The starting design was a minibinder of 91 residues, directed at a glutathione S-transferase from Alphaproteobacteria and lying against it mainly through its second helix. All structures and binding effects described here were predicted by computation, and none was measured in a laboratory.

Target sequence: MKLHWSPRSPFVRKVMITLHELGRVDEVTLMRNTVASHLPPNPAVLADNPLGKIPALVTDTTVLFDSRVICAFLNRDGALPDSIDAQRWQALADGGTDILLAWRTELARPQGQWTAITDSYGAKLRAVLSVLNAEADRLHATPFGPGHVAIICFLGQLDFRWGDSAWRDHFPQLAALDSVWAIRASVRATAIVNDNDDGNDLTAGELRFEKETP

Starting design: MRRRDDDDDDDDERLERLAEKIEEVLERFQERYDNPEGARIARWYLYAAAREMDDDEEFEEQVREFIRLLENRPANKNLVKMIKETFGIDD

Folding the sequences together gives this model.
Amino acid sequence: MKLHWSPRSPFVRKVMITLHELGRVDEVTLMRNTVASHLPPNPAVLADNPLGKIPALVTDTTVLFDSRVICAFLNRDGALPDSIDAQRWQALADGGTDILLAWRTELARPQGQWTAITDSYGAKLRAVLSVLNAEADRLHATPFGPGHVAIICFLGQLDFRWGDSAWRDHFPQLAALDSVWAIRASVRATAIVNDNDDGNDLTAGELRFEKETP
Amino acid sequence: MRRRDDDDDDDDERLERLAEKIEEVLERFQERYDNPEGARIARWYLYAAAREMDDDEEFEEQVREFIRLLENRPANKNLVKMIKETFGIDD
């Protein structure tokens, strides 16, 4: 199978963690692609995925997208436990990752960021992190699966693009879980690498969490 | 019904030995200090390291990483000291 891939993509990382957890990395050939919302569509990706996004998995019979479908396909024998809770956590984390990616599109805006929408993004990201932190005991008690994979990739993207957020100081239970998950071979082997070959590295400013607003 | 896998038996014995050390440090810490959050986080991390690492050298490397994470907060100094003593960590 062939995977449209990048070492910087949080959704591609979900597929890579899943492949490592299943011991199936060798079944996939990686096709390095640069994709971002502020760039023209990548022709090689667009030929296989009409959404112009990565990951996209080329199988013998079809092309699969998005990361949720690809991970479910790879895990079809159920080796990673799945549940409604895992699906809910995946939806929450993927939604948080979508907000982070949409914020990067705002950073690329030549006229500057639309502050009303980036304020909304910040508020939603704080709410996502708050829910994950409050559910930390249940996350730890649940066997590792697709929900955890998505959360790891969300937090990894937050660290990669908002390295000054200090989110760990505000969400210590989630920070502890993140440290625990980082021990896994699959998580270490798939850490985001900024290969920065195209020079389109956009860095967000400070993402700060509210300290004392009544 | 029993099928033998000698590698599984060796892994079980190593995990049991590490679990005894993990519970030793947590029991000592909880007897002397009122920090249930530190104890919980240490339990999570140390058991995860015990399960994921293939040998004692790799486990020790993960314990050193955990110590580095804990040292960011002065409140963790006693937990760090006890982990170092229990697992024989020098630095």

The site was largely helical. At one end, the binder's E37 and R40 hydrogen bonded to the target's Q173, and R40 formed a salt bridge with the target's D137. In the middle, the binder's I41 rested on A176, its W44 on A136, H140, A176 and L177, and its Y45 on S179, V180 and I183. At the other end, the binder's E52 lay against I183 and paired with R184, a target loop residue. Q62, on the binder's third helix, also touched I183. Each variant was made from the best design up to that point, called the parent sequence, and compared with it.

The first variant changed R to L at position 40, Y to T at position 45 and Q to E at position 62, and its interface was predicted to bind far worse. No reliable bound arrangement emerged, so any explanation had to come from the old contacts. Leucine could supply neither the salt bridge to the target's D137 nor the hydrogen bond to Q173. Threonine was probably too short to cover S179, V180 and I183 as the tyrosine ring had, and glutamate brought a charge next to the nonpolar I183. Any of these could have contributed, and none was kept.

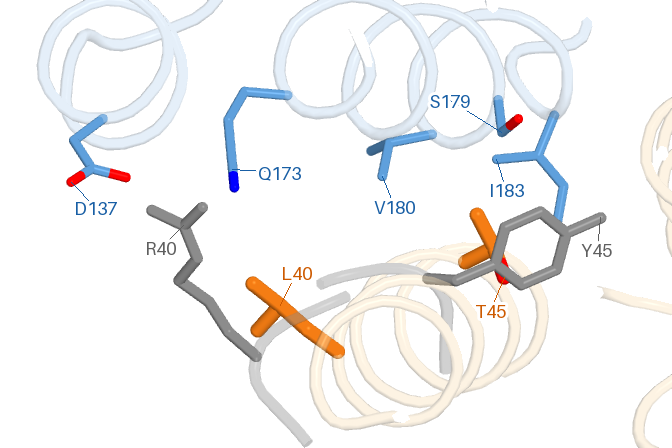
Y to T at position 45 and R to L at position 40, near D137, Q173, S179, V180 and I183, with old side chains in gray, new ones in orange and target residues in blue. Throughout, dashed lines are the polar contacts of just the one model drawn; the description keeps to bonds found in a majority of the models.

With the parent sequence as the baseline, changing E to T at position 37, E to I at position 52 and Q to W at position 62 lowered predicted affinity sharply. The complex could not be modelled with confidence. Threonine may have fallen short of the target's Q173, which glutamate had reached. Isoleucine could in principle pack against I183 but had no charge to offer R184, and tryptophan demanded much more room beside I183 than glutamine had. The parent sequence stood.

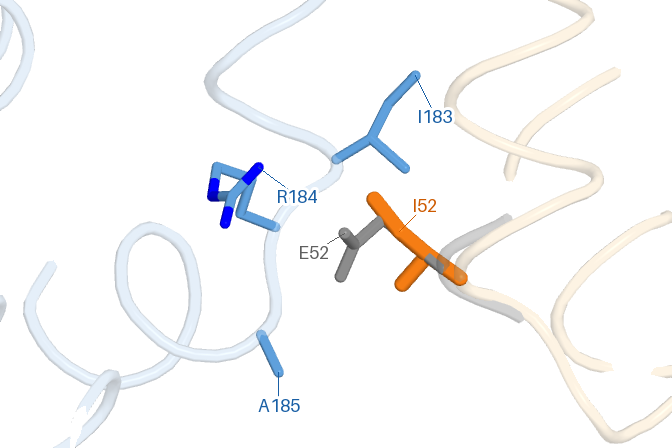
E to I at position 52, overlaid on the parent's pose, with the target's I183, R184 and A185.

The next variant combined W to N at position 44, A to W at position 49 and E to W at position 52. The computed verdict was strongly destabilizing for binding, with no dependable placement on the target. Asparagine, small and polar, was an unlikely substitute for the broad ring that had covered the target's A136, H140, A176 and L177. Bulk was added elsewhere, where the binder's A49 had only grazed I183 and its E52 had paired with R184. Aromatic surface evidently could not simply be moved along the helix in this way, and the variant was dropped.

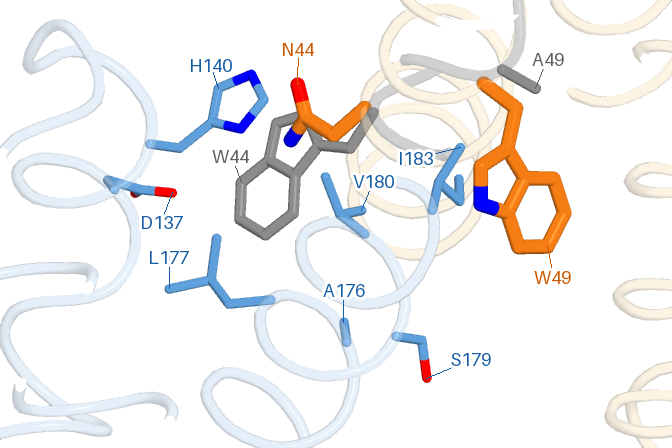
W to N at position 44 and A to W at position 49, overlaid on the parent's pose, with target residues including H140, A176, L177 and I183.

Consider E to L at position 37, R to E at position 40 and R to M at position 73, which together worsened modelled binding greatly and left the pose uncertain. Leucine's side chain could not hydrogen bond to the target's Q173. The charge reversal at position 40 would have set an acid opposite the target's D137, plausibly turning attraction into repulsion. The binder's R73, in a loop, had made only faint contact with the target's R168 and D169. All three changes were discarded.

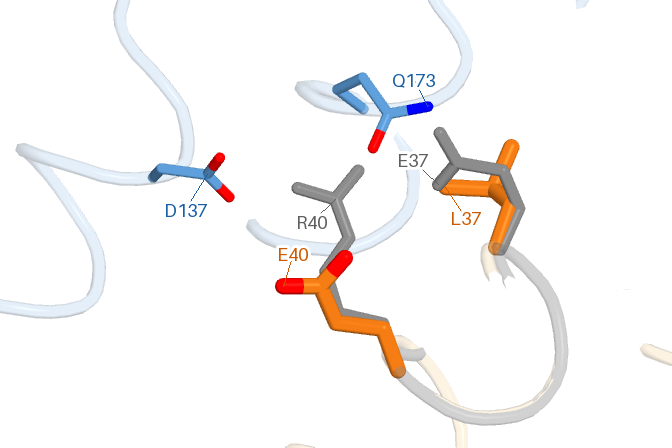
E to L at position 37 and R to E at position 40, overlaid on the parent's pose, with the target's D137 and Q173.

The bottom line on R to K at position 73, made alone, was improved predicted binding. The arginine had skimmed the target's R168 and D169, whereas the lysine skimmed P172. Both side chains were positive and both contacts marginal, so the contacts offered little explanation. The gain nevertheless belonged to this single change, and the variant became the parent sequence.

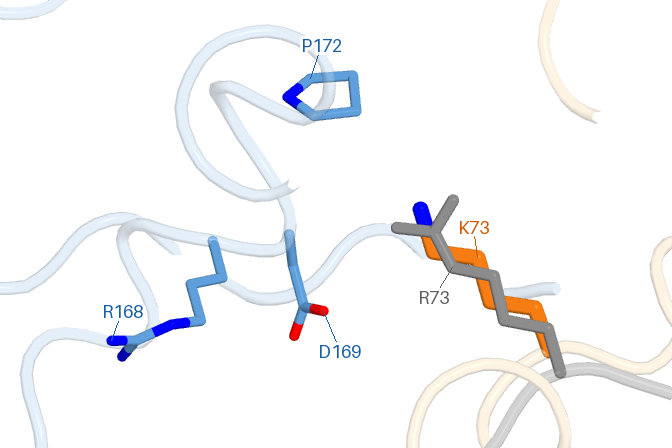
R to K at position 73, with the target's R168, D169 and P172.

Now take E to D at position 37, I to V at position 41 and A to V at position 49. They were predicted to hurt binding badly, and no trustworthy pose was found. In the parent sequence, the binder's E37 both hydrogen bonded to and packed against the target's Q173, while I41 lay on A176. Each replacement there kept the chemistry but removed a carbon, perhaps leaving the side chain short of its partner. Valine at position 49 added a branch near the target's I183 and was less suited to a helix than alanine. The set was rejected, a reminder that conservative changes can be costly in combination.

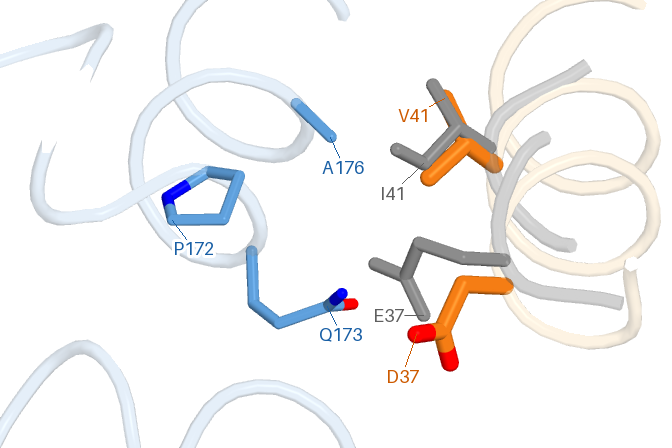
I to V at position 41 and E to D at position 37, with the target's P172, Q173 and A176.

For the variant with A to Q at position 75, the interface was expected to bind about as well as before. This binder loop position had no persistent contact with the target as either residue. Elsewhere, the binder's W44 lost the packing against the target's D137 that it had in the parent sequence, at no evident cost. The change was not carried forward.

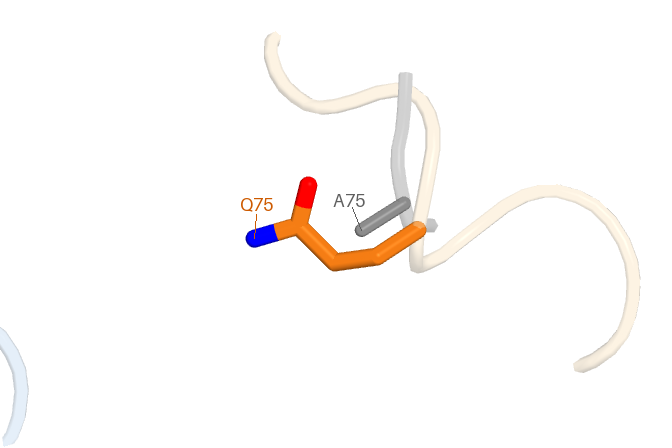
A to Q at position 75, with no target residue near enough to be drawn.

Measured against the same parent sequence by computation, K to Q at position 21, R to K at position 40 and N to Y at position 76 raised predicted affinity. Lysine preserved both the salt bridge to the target's D137 and the hydrogen bond to Q173, suggesting that either basic residue could serve at position 40. Position 21, in the binder's first helix, and position 76, in a loop, had no lasting target contact before or after, and the binder's E37 lost its packing against Q173. The contacts did not account for the gain, and no single change could be credited. All three entered the parent sequence.

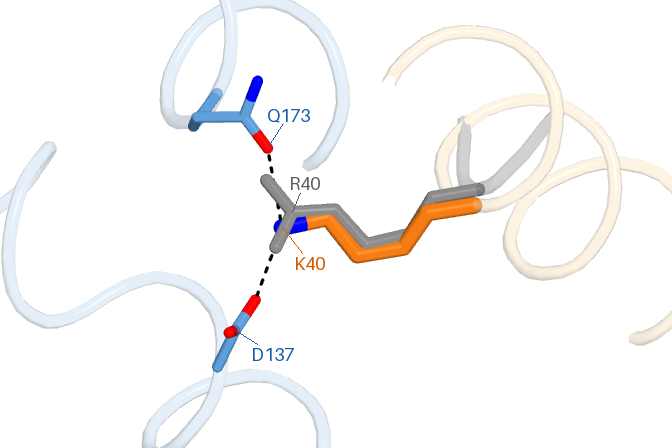
R to K at position 40, with the target's D137 and Q173.

Another variant carried E to T at position 52, Q to D at position 62 and L to Y at position 69. It was computed to be heavily destabilizing for binding, and its position on the target was unresolved. Threonine gave up the charge and reach with which glutamate had met the target's R184, and aspartate placed a charge where glutamine had touched I183. On the binder's third helix, L69 had just brushed the target's S179, and a tyrosine ring may have been hard to fit there. None of the changes was retained.

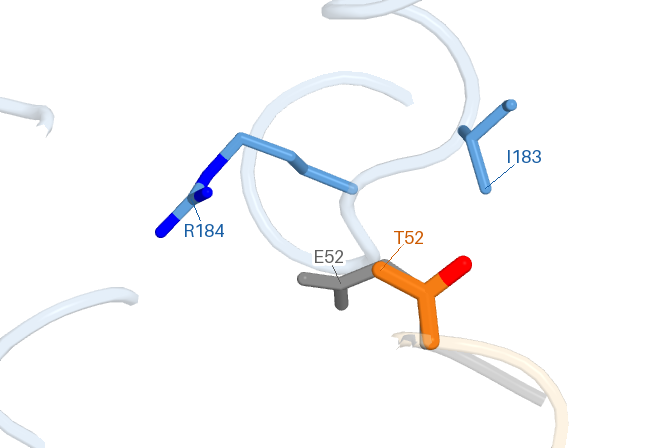
E to T at position 52, overlaid on the parent's pose, with the target's I183 and R184.

Consider next K to Y at position 40, W to T at position 44 and E to D at position 52, a combination that made predicted binding much worse, again without a credible pose. Tyrosine lacked the positive charge for the target's D137. Threonine could hardly replace the binder's W44, which in this parent sequence spread over A136, D137, H140, A176 and L177 and also hydrogen bonded to H140. Aspartate kept its charge but had less reach toward R184. The parent sequence was unchanged.

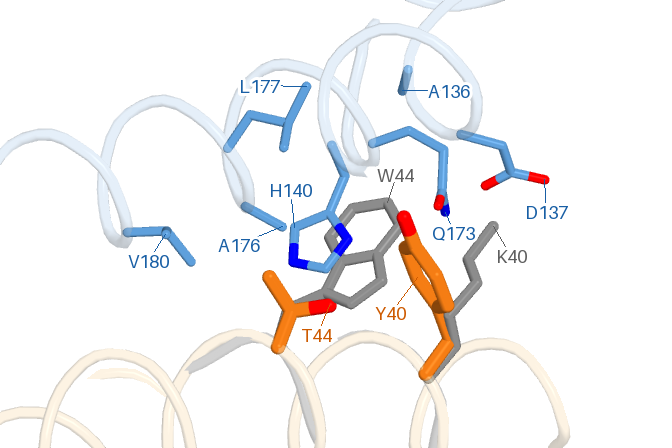
W to T at position 44 and K to Y at position 40, overlaid on the parent's pose, with target residues including D137, H140, Q173 and L177.

The upshot of W to L at position 44, with nothing else altered, was far poorer predicted binding and no well-defined complex. Here the loss could be assigned to one position. Leucine was hydrophobic, but it had neither the wide, flat indole that spanned the target from A136 to L177 nor the ring NH that could bond to H140. The patch therefore seemed to need tryptophan's size and shape, and perhaps its hydrogen bond, a reading that also fitted the asparagine and threonine variants. W44 stayed.

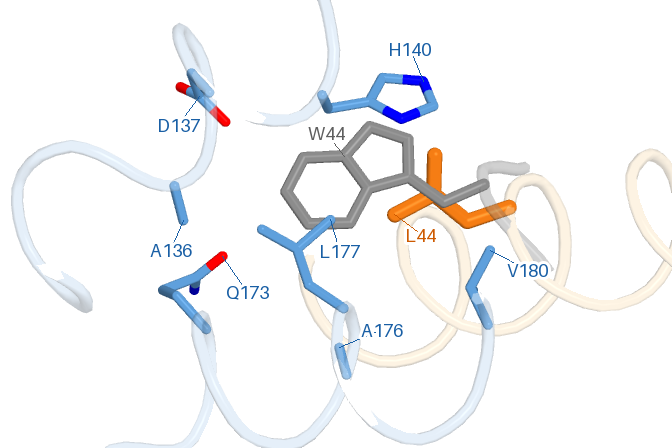
W to L at position 44, with target residues including A136, D137, H140, A176 and L177.

Turn to L to E at position 15, R to E at position 51 and L to Q at position 69. In the model, they helped binding to the target. Where leucine had scarcely reached the target's S179, glutamine formed a hydrogen bond with it, a flexible amide being a natural partner for a serine. Positions 15 and 51, in the binder's first and second helices, made no regular target contact in either form. The new bond was the most visible explanation, though it was not tested apart from the two glutamates. This variant became the parent sequence.

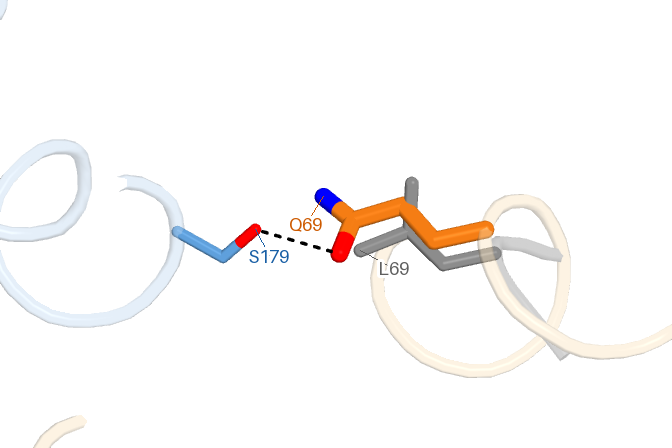
L to Q at position 69, with the target's S179.

For the variant with V to F at position 25, the modelled interface bound essentially no differently. Neither side chain at this position in the binder's first helix engaged the target consistently, so the added aromatic surface presumably had nothing to offer it. Valine was retained.

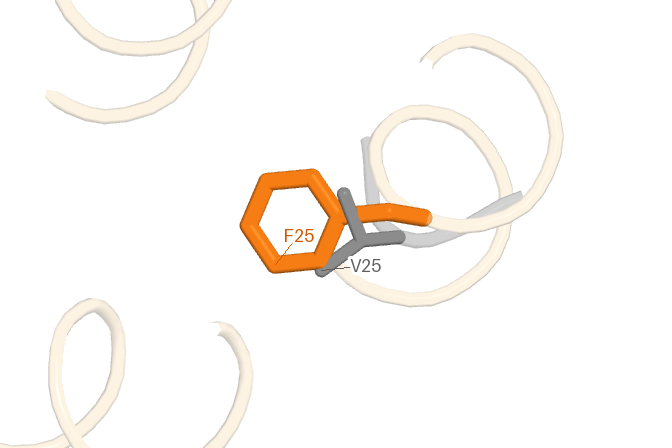
V to F at position 25, with no target residue close enough to appear.

Relative to the parent sequence, D to P at position 9 kept predicted affinity near baseline. Proline often disrupts helices, but this position lay early in the binder's first helix and had no sustained target contact as either residue. Any local distortion apparently spared the interface, and the change was not adopted.

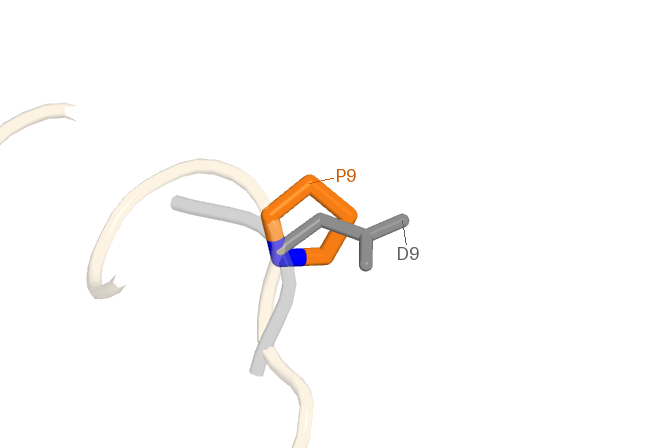
D to P at position 9, with no target residue within drawing range.

A further variant brought together G to A at position 38, E to M at position 60 and A to Q at position 75, and the computed verdict was roughly neutral for binding. These positions, in the binder's second helix, third helix and a loop respectively, made no stable target contact before or after. Alanine generally favors a helix more than glycine does, but no benefit showed in this combination, and the parent sequence remained.

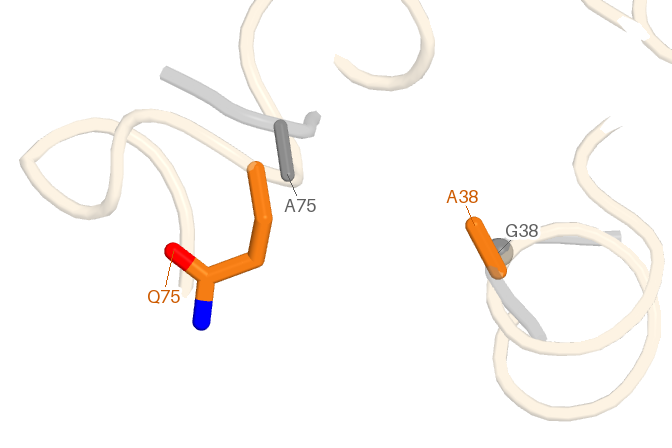
G to A at position 38 and A to Q at position 75, with no target residue near enough to be shown.

The best design overall was thus the one that introduced Q69, with a confidently modelled interface and far better predicted binding than the start. It carried L to E at position 15, K to Q at position 21, R to K at position 40, R to E at position 51, L to Q at position 69, R to K at position 73 and N to Y at position 76.

Final design: MRRRDDDDDDDDEREERLAEQIEEVLERFQERYDNPEGAKIARWYLYAAAEEMDDDEEFEEQVREFIRQLENKPAYKNLVKMIKETFGIDD

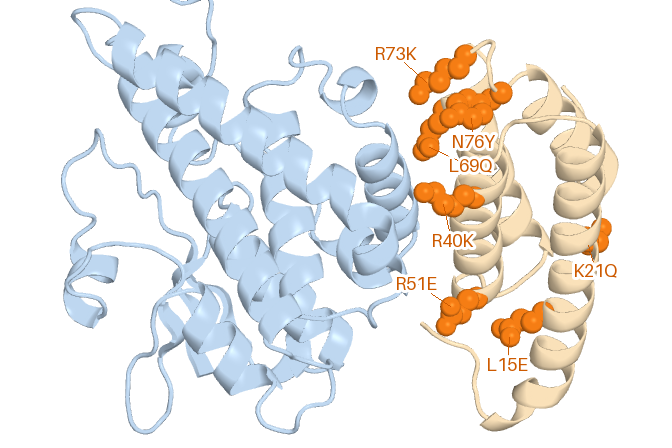
The whole final complex, with the target in pale blue, the binder in pale orange and the side chains that differ from the start as orange spheres.

Taken together, the predictions favored a binder that kept its second helix closely fitted to the target. The firmest evidence was for tryptophan at position 44, covering the target's A136, D137, H140, A176 and L177 and bonding to H140. The other preferences were inferred from grouped changes: lysine or arginine at position 40 for D137 and Q173, a full-length glutamate at position 37 for Q173, isoleucine at position 41 over A176, and a large ring such as tyrosine at position 45 over S179, V180 and I183. Glutamate was favored at position 52, although in the final design it packed against I183 and R184 without its original salt bridge. At the rim, the predictions favored glutamine at position 69 for the target's S179 and lysine over arginine at position 73. They argued against shrinking W44 and, less directly, against shortening the other interface side chains, losing the positive charge opposite D137, or putting extra bulk or an acid at positions 49 and 62 beside I183.